Mutations in an antibody Fv designed against an AsnC/Lrp ligand-binding domain

The target is a transcription regulator AsnC/Lrp ligand binding domain-containing protein from Actinomycetes.

Target sequence: MVDPAAVGLGFEVLVNVTMEREDSATIGEFETALAAVREVRHAERLFGDPDYLLRVVTADLAGYAVLRDEKLATLPGVQRMTSTIVMKRIVEDRPLPVGPVHGTVRARPRRRQP

Starting heavy and light chains, each numbered sequentially: VH: DVQLQESGPGLVKPSQSLSLTCSVTGYSITSDGLWNWIRQFPGNKLEWMGYITHLGRAYYNPSLKNRVSITRDTSKNQFFLKLNSVTAEDTARYYCTRRYAPDEYWGQGTLVTVSA VL: DIVMTQSQKFMSTSVGDRVSITCKASQNVDFSLAWYQQKPGQSPKLLIYSALLRATGVPDRFTGSGSGTDFTLTINNMKSEDLADYFCQQYFDRHRTFGAGTKLELK

Predicted structure:
Amino acid sequence: MVDPAAVGLGFEVLVNVTMEREDSATIGEFETALAAVREVRHAERLFGDPDYLLRVVTADLAGYAVLRDEKLATLPGVQRMTSTIVMKRIVEDRPLPVGPVHGTVRARPRRRQP
Amino acid sequence: DVQLQESGPGLVKPSQSLSLTCSVTGYSITSDGLWNWIRQFPGNKLEWMGYITHLGRAYYNPSLKNRVSITRDTSKNQFFLKLNSVTAEDTARYYCTRRYAPDEYWGQGTLVTVSA
Amino acid sequence: DIVMTQSQKFMSTSVGDRVSITCKASQNVDFSLAWYQQKPGQSPKLLIYSALLRATGVPDRFTGSGSGTDFTLTINNMKSEDLADYFCQQYFDRHRTFGAGTKLELK
């Protein structure tokens, strides 16, 4: 996985999206259009508030301001967006805790075959 | 070089509709951005009226929702304002604008007077 | 609606002064705040976007500060060409709203 900072994309923003009260057609249009925005690294639809959580990477604050104004604000059905700058990542995608943990199926060690 | 220019009648009678055109050169209204109508009243108060997106969806100031519509003609690279049932309180200078940080483009504005 | 309040309608100033114009939002708008300058007979001109960033061609004597609800536009070393009306605008909500404006005048 390429470190975003190594390719000049070290500015990370968490974007909380609140939608207008919308029908399923507008939600579908939003999700389709959102999927085409390349700067969005992750996007999740949530129950409750906010309606969506996005993780966005750009070069700097000015780059994010342009992205927000040009690509995110234009998405169908968006009422408002709250932007939270990521200062530090404490834990990144680490391996799943397999074995006797809550709510998981026990994993067997792989055997090498001679 | 991006330019926006408003056009339309400068005098409209009460109860009629105000119709304005924004002609855009140097940039396609279908590429990106929010294409706005903003008006400025005597006394300098600014009011956002609505925008149409580069995808063609329009959104309006709730105080004007029942009277305002914004549409476009992509083949002419133009977008339009229609304001119904005007009164003297709609007398203002009307601007079309496009936000494009770190820039922003505004037309010169066109004065519309609503008078019997 | 998010109400933008510029409590100073007029400000008297002199060339060379440091001038601060304030804007208060009725609720949090993060950094989605713009400042505009308008001279007589002209369209508004964007000075500051994202509360902090200067638009293209804006001299560095103009600075924006603040976030959330309290915002300030500061003009260092005021010049005669800076005599104008100044408006703040929030674009946090789809329904953009403007302050009533602050007019800079010579003493």

All structures and binding effects described here, however plausible, come from computation and not from measurement.

Mutant 1 combines heavy Y59R with light L53M. Heavy Tyr59 hydrogen-bonds to the backbone of target Gly77, and light Leu53 packs against target Leu61 and Ala62. The predicted effect is negative. No reliable pose emerges and neither mutation can be singled out, so the starting design remains the template.

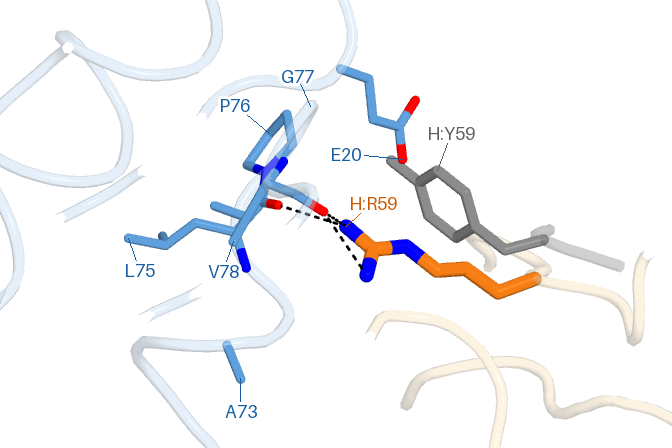
Heavy Y59R near target Leu75, Pro76 and Gly77, with the old side chain gray, the new one orange and the target blue. These views use one predicted model apiece and draw its polar contacts as dashes; the discussion ignores those that don't recur across predictions.

Mutant 2 carries heavy R99H and light L52S. Heavy Arg99 forms a salt bridge with target Asp69, while light Leu52 has no lasting contact. The pair underperforms in silico, and its placement is uncertain. Histidine, shorter and mostly neutral, may fail to keep the bridge, although the serine could also contribute.

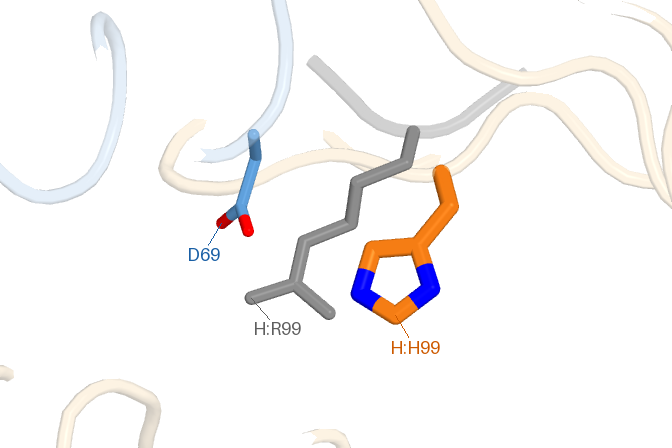
Heavy R99H beside target Asp69.

In mutant 3, heavy L34T replaces a leucine lying against target Thr74. The modelled interaction is essentially unchanged, and the template is kept. Threonine only grazes target Glu70 and Thr74, and light Asp30 leaves target Thr82, but heavy Leu55 gains packing on target Pro76, perhaps in compensation.

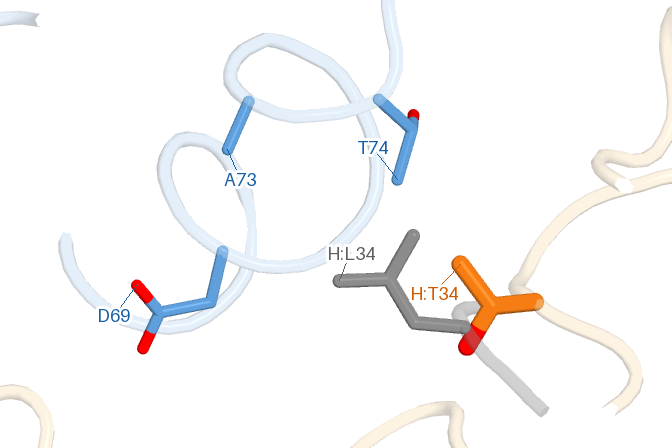
Heavy L34T with target Asp69, Ala73 and Thr74.

Mutant 4 pairs heavy D32Y, at an aspartate near the like charge of target Glu70, with light L53I, at the leucine on target Leu61 and Ala62. The predicted effect is strongly negative. No dependable pose is found. Any relief of repulsion may be outweighed by the bulk of tyrosine or the branching of isoleucine.

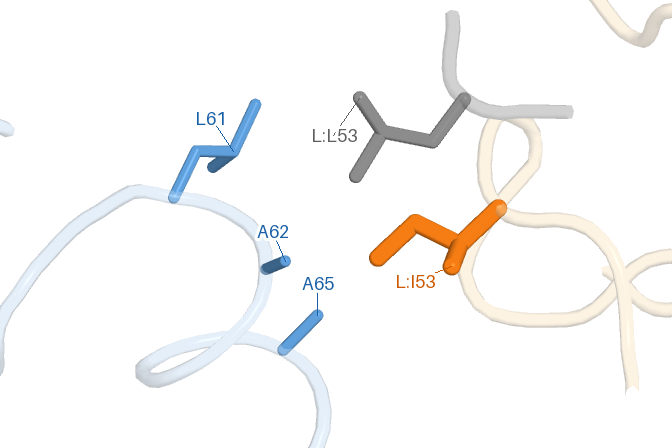
Light L53I beside target Leu61, Ala62 and Ala65.

Mutant 5 introduces heavy H54Q and light D30H. Heavy His54 rests on target Thr74; light Asp30 packs against target Thr82 and hydrogen-bonds to the Ser83 backbone. The modelled interaction gets weaker. Without a trustworthy pose, the cause could lie at either site.

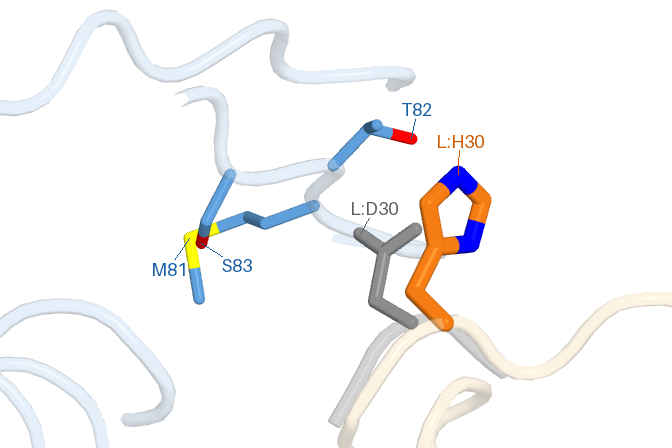
Light D30H, laid onto the template's pose, near target Met81, Thr82 and Ser83.

Mutant 6, light D30E, lengthens that same aspartate at target Thr82 and Ser83 by one methylene. It outperforms the template in silico by a wide margin and replaces it. Glu30 packs on both residues and adds a hydrogen bond to the Ser83 side chain while keeping the backbone bond. The pose shifts: light Ser32 now bonds to target Asp69, and light Phe92 packs and forms a backbone bond with target Arg68. Heavy His54, Tyr59 and Arg99 lose their original interactions. The longer reach probably lets the light chain settle more fully against the target's strand and helix.

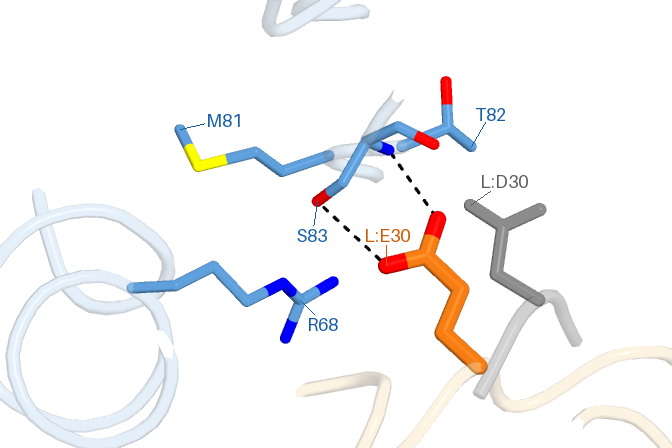
Light D30E with target Arg68, Thr82 and Ser83.

Mutant 7, heavy Y59V, alters a tyrosine that now only brushes target Leu75 and Pro76. The predicted effect is negative. Valine makes no stable contact, and although light Phe92 gains target Met81, heavy Arg57 loses its salt bridge to target Glu29, light Asp93 its bridge to Arg80, and light Arg94 its bond to the Thr74 backbone. The tyrosine may help position its neighbors.

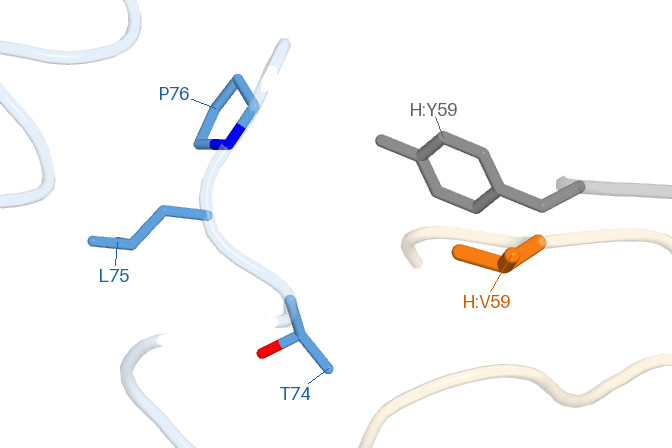
Heavy Y59V near target Thr74, Leu75 and Pro76.

Mutant 8 is light E30L/R94Y. Glu30 holds target Thr82 and Ser83, while Arg94 packs on target Thr74 and bonds to the backbone there and at Leu75. The modelled interaction gets much weaker, with no convincing pose. Leucine's side chain cannot hydrogen-bond and tyrosine lacks arginine's multiple donors, so two polar anchors are probably lost together.

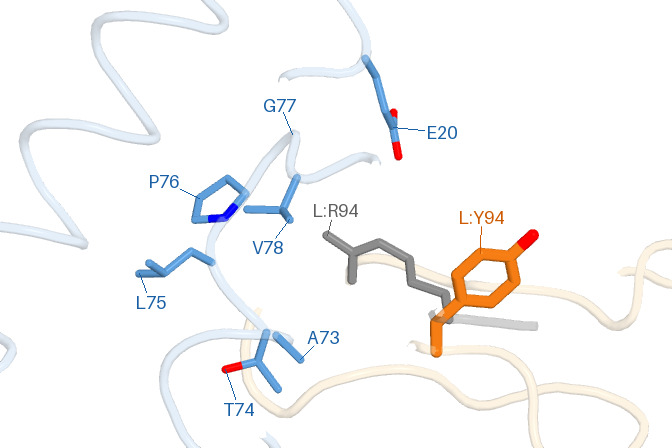
Light R94Y beside the target loop from Ala73 to Val78.

In mutant 9, heavy Y51R replaces a tyrosine in marginal contact with target Thr74. This mutant underperforms in silico. Arginine merely skims target Ala73, while light Ser32, Phe92 and Arg94 each lose an interaction. A charge without a partner may disturb how the light chain sits.

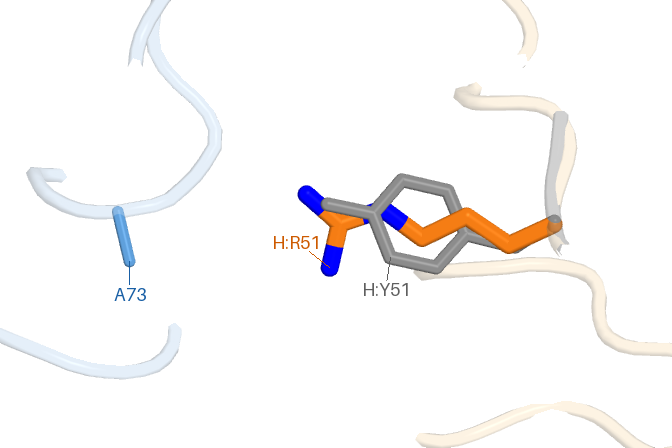
Heavy Y51R near target Ala73, with the template laid onto the mutant's pose.

Mutant 10 joins heavy Y59R, at the tyrosine brushing target Leu75 and Pro76, to light R94K, at the arginine bonded to target Thr74 and Leu75. The predicted effect is negative. Arg59 takes over a bond to the Thr74 backbone, and Lys94 bonds to that of target Val78. Heavy-chain packing around Thr74 rearranges, heavy Arg57 loses target Glu29, and light Phe31 leaves target Leu61. The new bonds apparently do not make up for these losses.

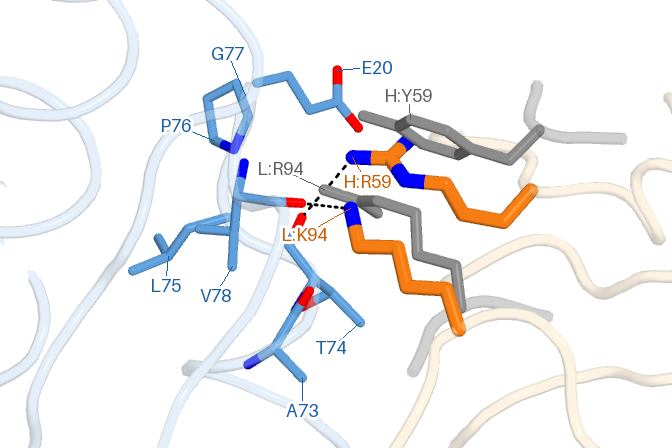
Light R94K and heavy Y59R along target Thr74 to Val78.

Mutant 11, heavy R99F/Y100N, changes two CDR-H3 residues that lightly touch target Glu70, with Tyr100 also reaching Lys71. It underperforms badly in silico. Phe99 packs on target Asp69 and Asn100 bonds to Glu70. Light Arg96 gains a bridge to Asp69, but light Ser32 and Tyr91 lose that residue, and heavy Asp32 approaches the like charge of Glu70. The phenyl ring may crowd out Asp69's former partners.

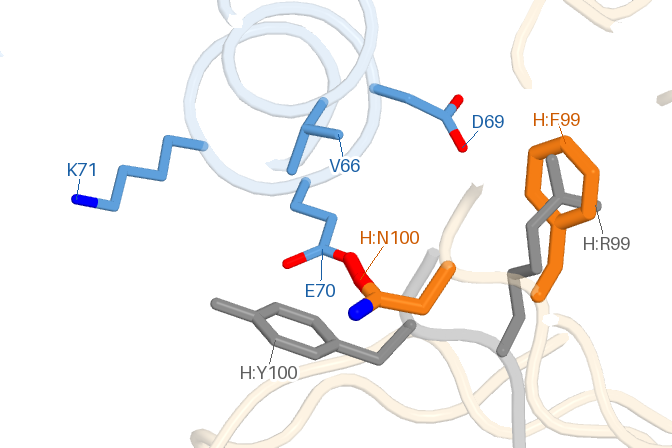
Heavy R99F/Y100N with target Asp69, Glu70 and Lys71.

Mutant 12 combines heavy R57L and light S32V. Heavy Arg57 bridges to target Glu29 and packs on Pro76; light Ser32 bonds to target Asp69. The modelled interaction gets far weaker. Leu57 keeps the proline contact and Val32 packs on target Arg68, but light Glu30, Phe92 and Arg94 each lose an interaction. Hydrophobic side chains seem poor substitutes for partners of acidic residues, though the two effects cannot be separated.

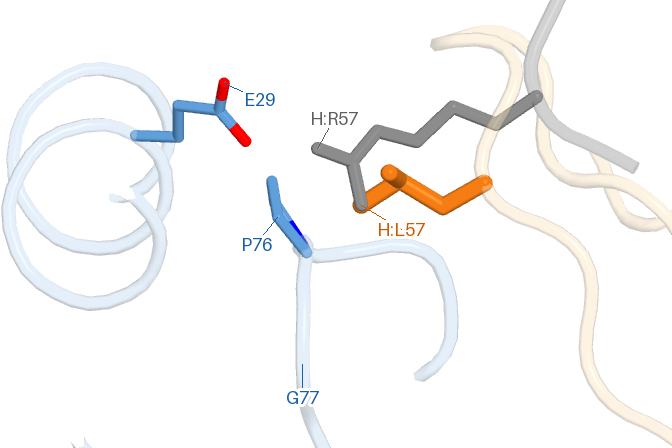
Heavy R57L near target Glu29, Pro76 and Gly77.

Mutant 13 carries heavy Y100T and light D93V. Heavy Tyr100 grazes target Glu70 and Lys71, and light Asp93 forms a salt bridge with target Arg80. The predicted effect is positive, and both mutations enter the template. Thr100 just reaches Glu70 and Val93 just reaches target Gln79, while the bridge disappears, as does light Arg94's packing on target Thr74. These contacts do not explain the gain, and neither mutation can be credited alone.

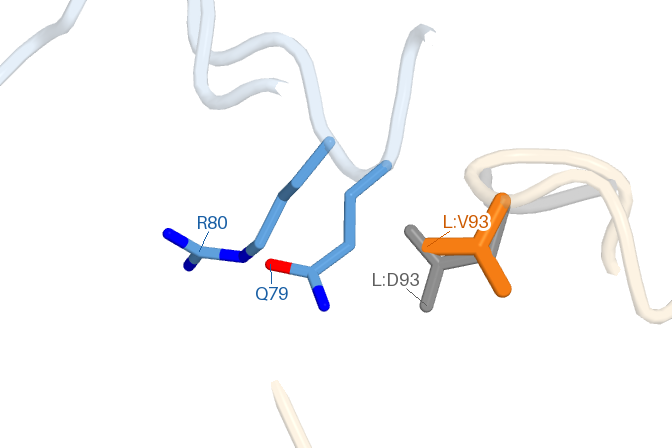
Light D93V beside target Gln79 and Arg80.

Mutant 14, heavy Y59F, removes the hydroxyl from a tyrosine now skimming target Pro76 and Gly77. The modelled interaction gets weaker. Phe59 packs on target Thr74, as do heavy Tyr51 and Thr53, but heavy Ala101 loses its backbone bond to target Glu70 and light Glu30 its salt bridge to target Arg68. Since valine also fell short, both ring and hydroxyl may help maintain the pose.

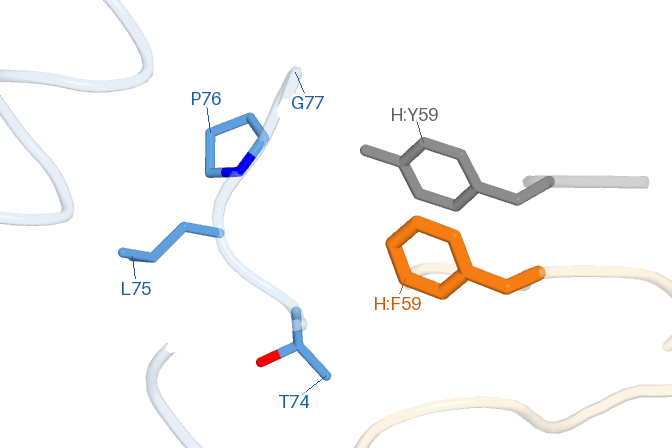
Heavy Y59F along target Thr74 to Gly77.

In mutant 15, light F92L replaces a residue whose ring packs on target Arg68, Arg80 and Thr82 and whose backbone bonds to Arg68. The predicted effect is strongly negative. Leucine keeps only the backbone bond. The pose shifts, restoring several heavy-chain contacts of the starting design but breaking light Glu30's links to Arg68 and the Ser83 side chain. The broad ring probably steadies the arrangement that Glu30 favors.

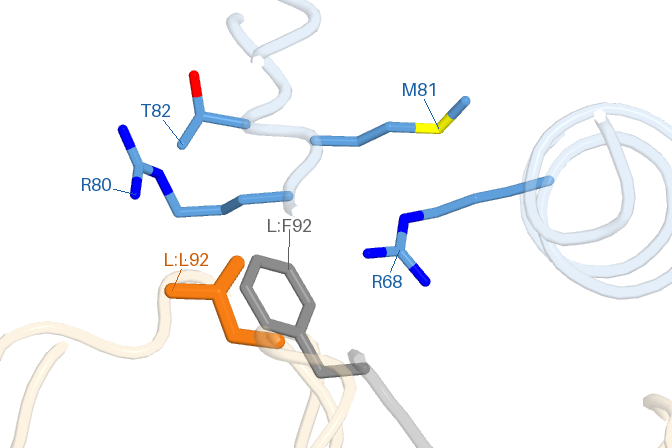
Light F92L among target Arg68, Arg80 and Thr82.

Mutant 16 is light F31T/Y49F. Phe31 lies against target Leu61, and framework Tyr49 against target Val66. The mutant greatly underperforms in silico. Thr31 makes no lasting contact, Phe49 only brushes target Ala65, and light Glu30 loses its bridge to target Arg68, although heavy Thr100 gains a bond to target Glu70. Reduced cover of the helix's hydrophobic residues is a likely cause.

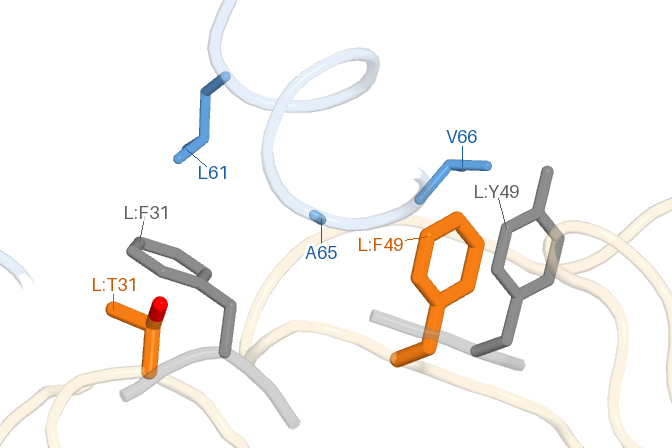
Light F31T/Y49F beside target Leu61, Ala65 and Val66.

Mutant 17, light Y49Q, changes the tyrosine on target Val66 alone. The modelled interaction gets weaker. Glutamine finds no stable partner and other contacts hold, suggesting that the tyrosine's own packing matters.

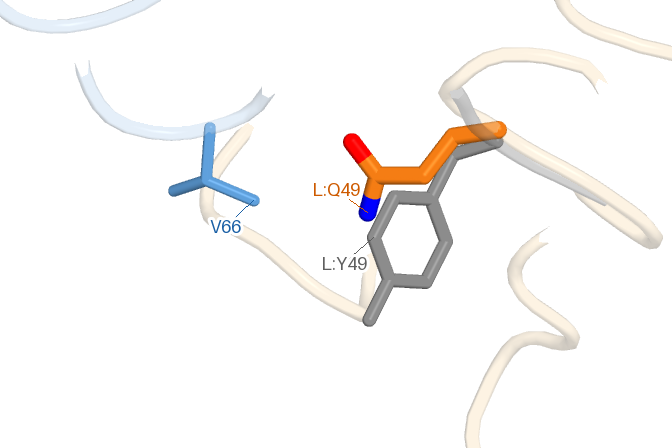
Light Y49Q near target Val66.

Mutant 18, light F92I, substitutes the phenylalanine spanning target Arg68, Arg80 and Thr82. The predicted effect is large and negative. Isoleucine packs only on Arg80. Light Arg94 trades its bonds to the target Thr74 and Leu75 backbone for a bridge to Glu20, and light Tyr49 leaves target Val66. As with leucine, hydrophobicity apparently cannot replace the ring's flat surface.

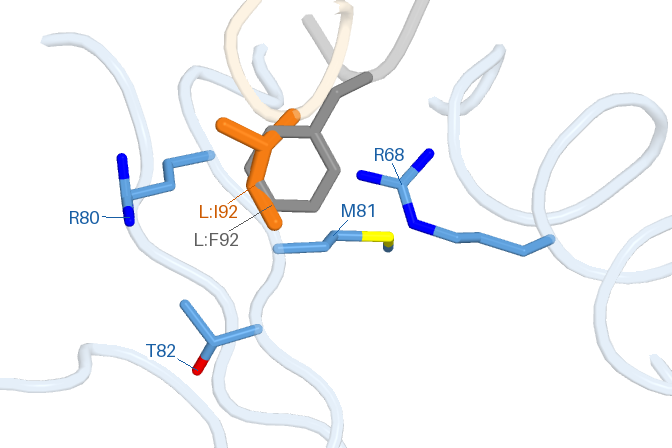
Light F92I with target Arg68, Arg80 and Thr82.

The best design is mutant 13, carrying light D30E/D93V and heavy Y100T. It far outperforms the starting design in silico, and its interface is predicted with confidence.

Final sequences: VH: DVQLQESGPGLVKPSQSLSLTCSVTGYSITSDGLWNWIRQFPGNKLEWMGYITHLGRAYYNPSLKNRVSITRDTSKNQFFLKLNSVTAEDTARYYCTRRTAPDEYWGQGTLVTVSA VL: DIVMTQSQKFMSTSVGDRVSITCKASQNVEFSLAWYQQKPGQSPKLLIYSALLRATGVPDRFTGSGSGTDFTLTINNMKSEDLADYFCQQYFVRHRTFGAGTKLELK

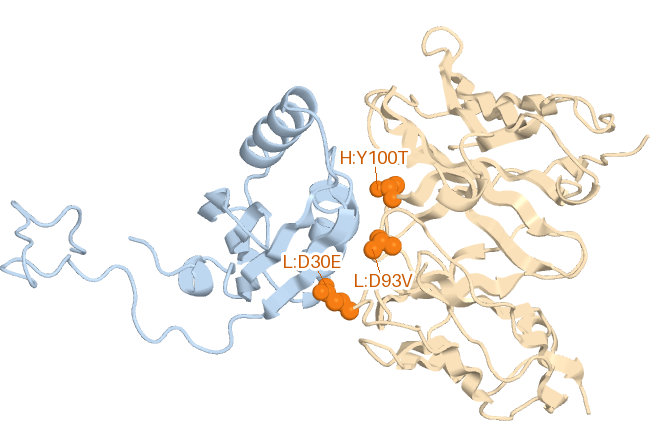
The final complex, with the target pale blue, the binder pale orange and side chains that differ from the start as orange spheres.

The predictions favor an interface carried mainly by the light chain. The clearest preferences are glutamate at light 30, reaching target Arg68, Thr82 and Ser83, and phenylalanine at light 92, spread across Arg68, Arg80 and Thr82. Light Tyr49 covers target Val66, with light Phe31 and Leu53 packing nearby on Leu61 and Ala62. Hydrogen-bond donors suit the rest: light Ser32 for target Asp69, light Arg94 for the backbone of Thr74, Leu75 and Val78, and heavy Arg57 for Glu22, Thr26 and Glu29. The evidence for light 31, 32, 53 and 94 and heavy 57 is less direct, because they were changed only in pairs.

The models disfavor aliphatic residues at light 92, hydrophobic replacements for the polar anchors, and substitution of heavy Tyr51 or Tyr59, despite their slight direct contact. Heavy 34 tolerates threonine, and the salt bridge from light 93 appears dispensable, at least alongside heavy Y100T.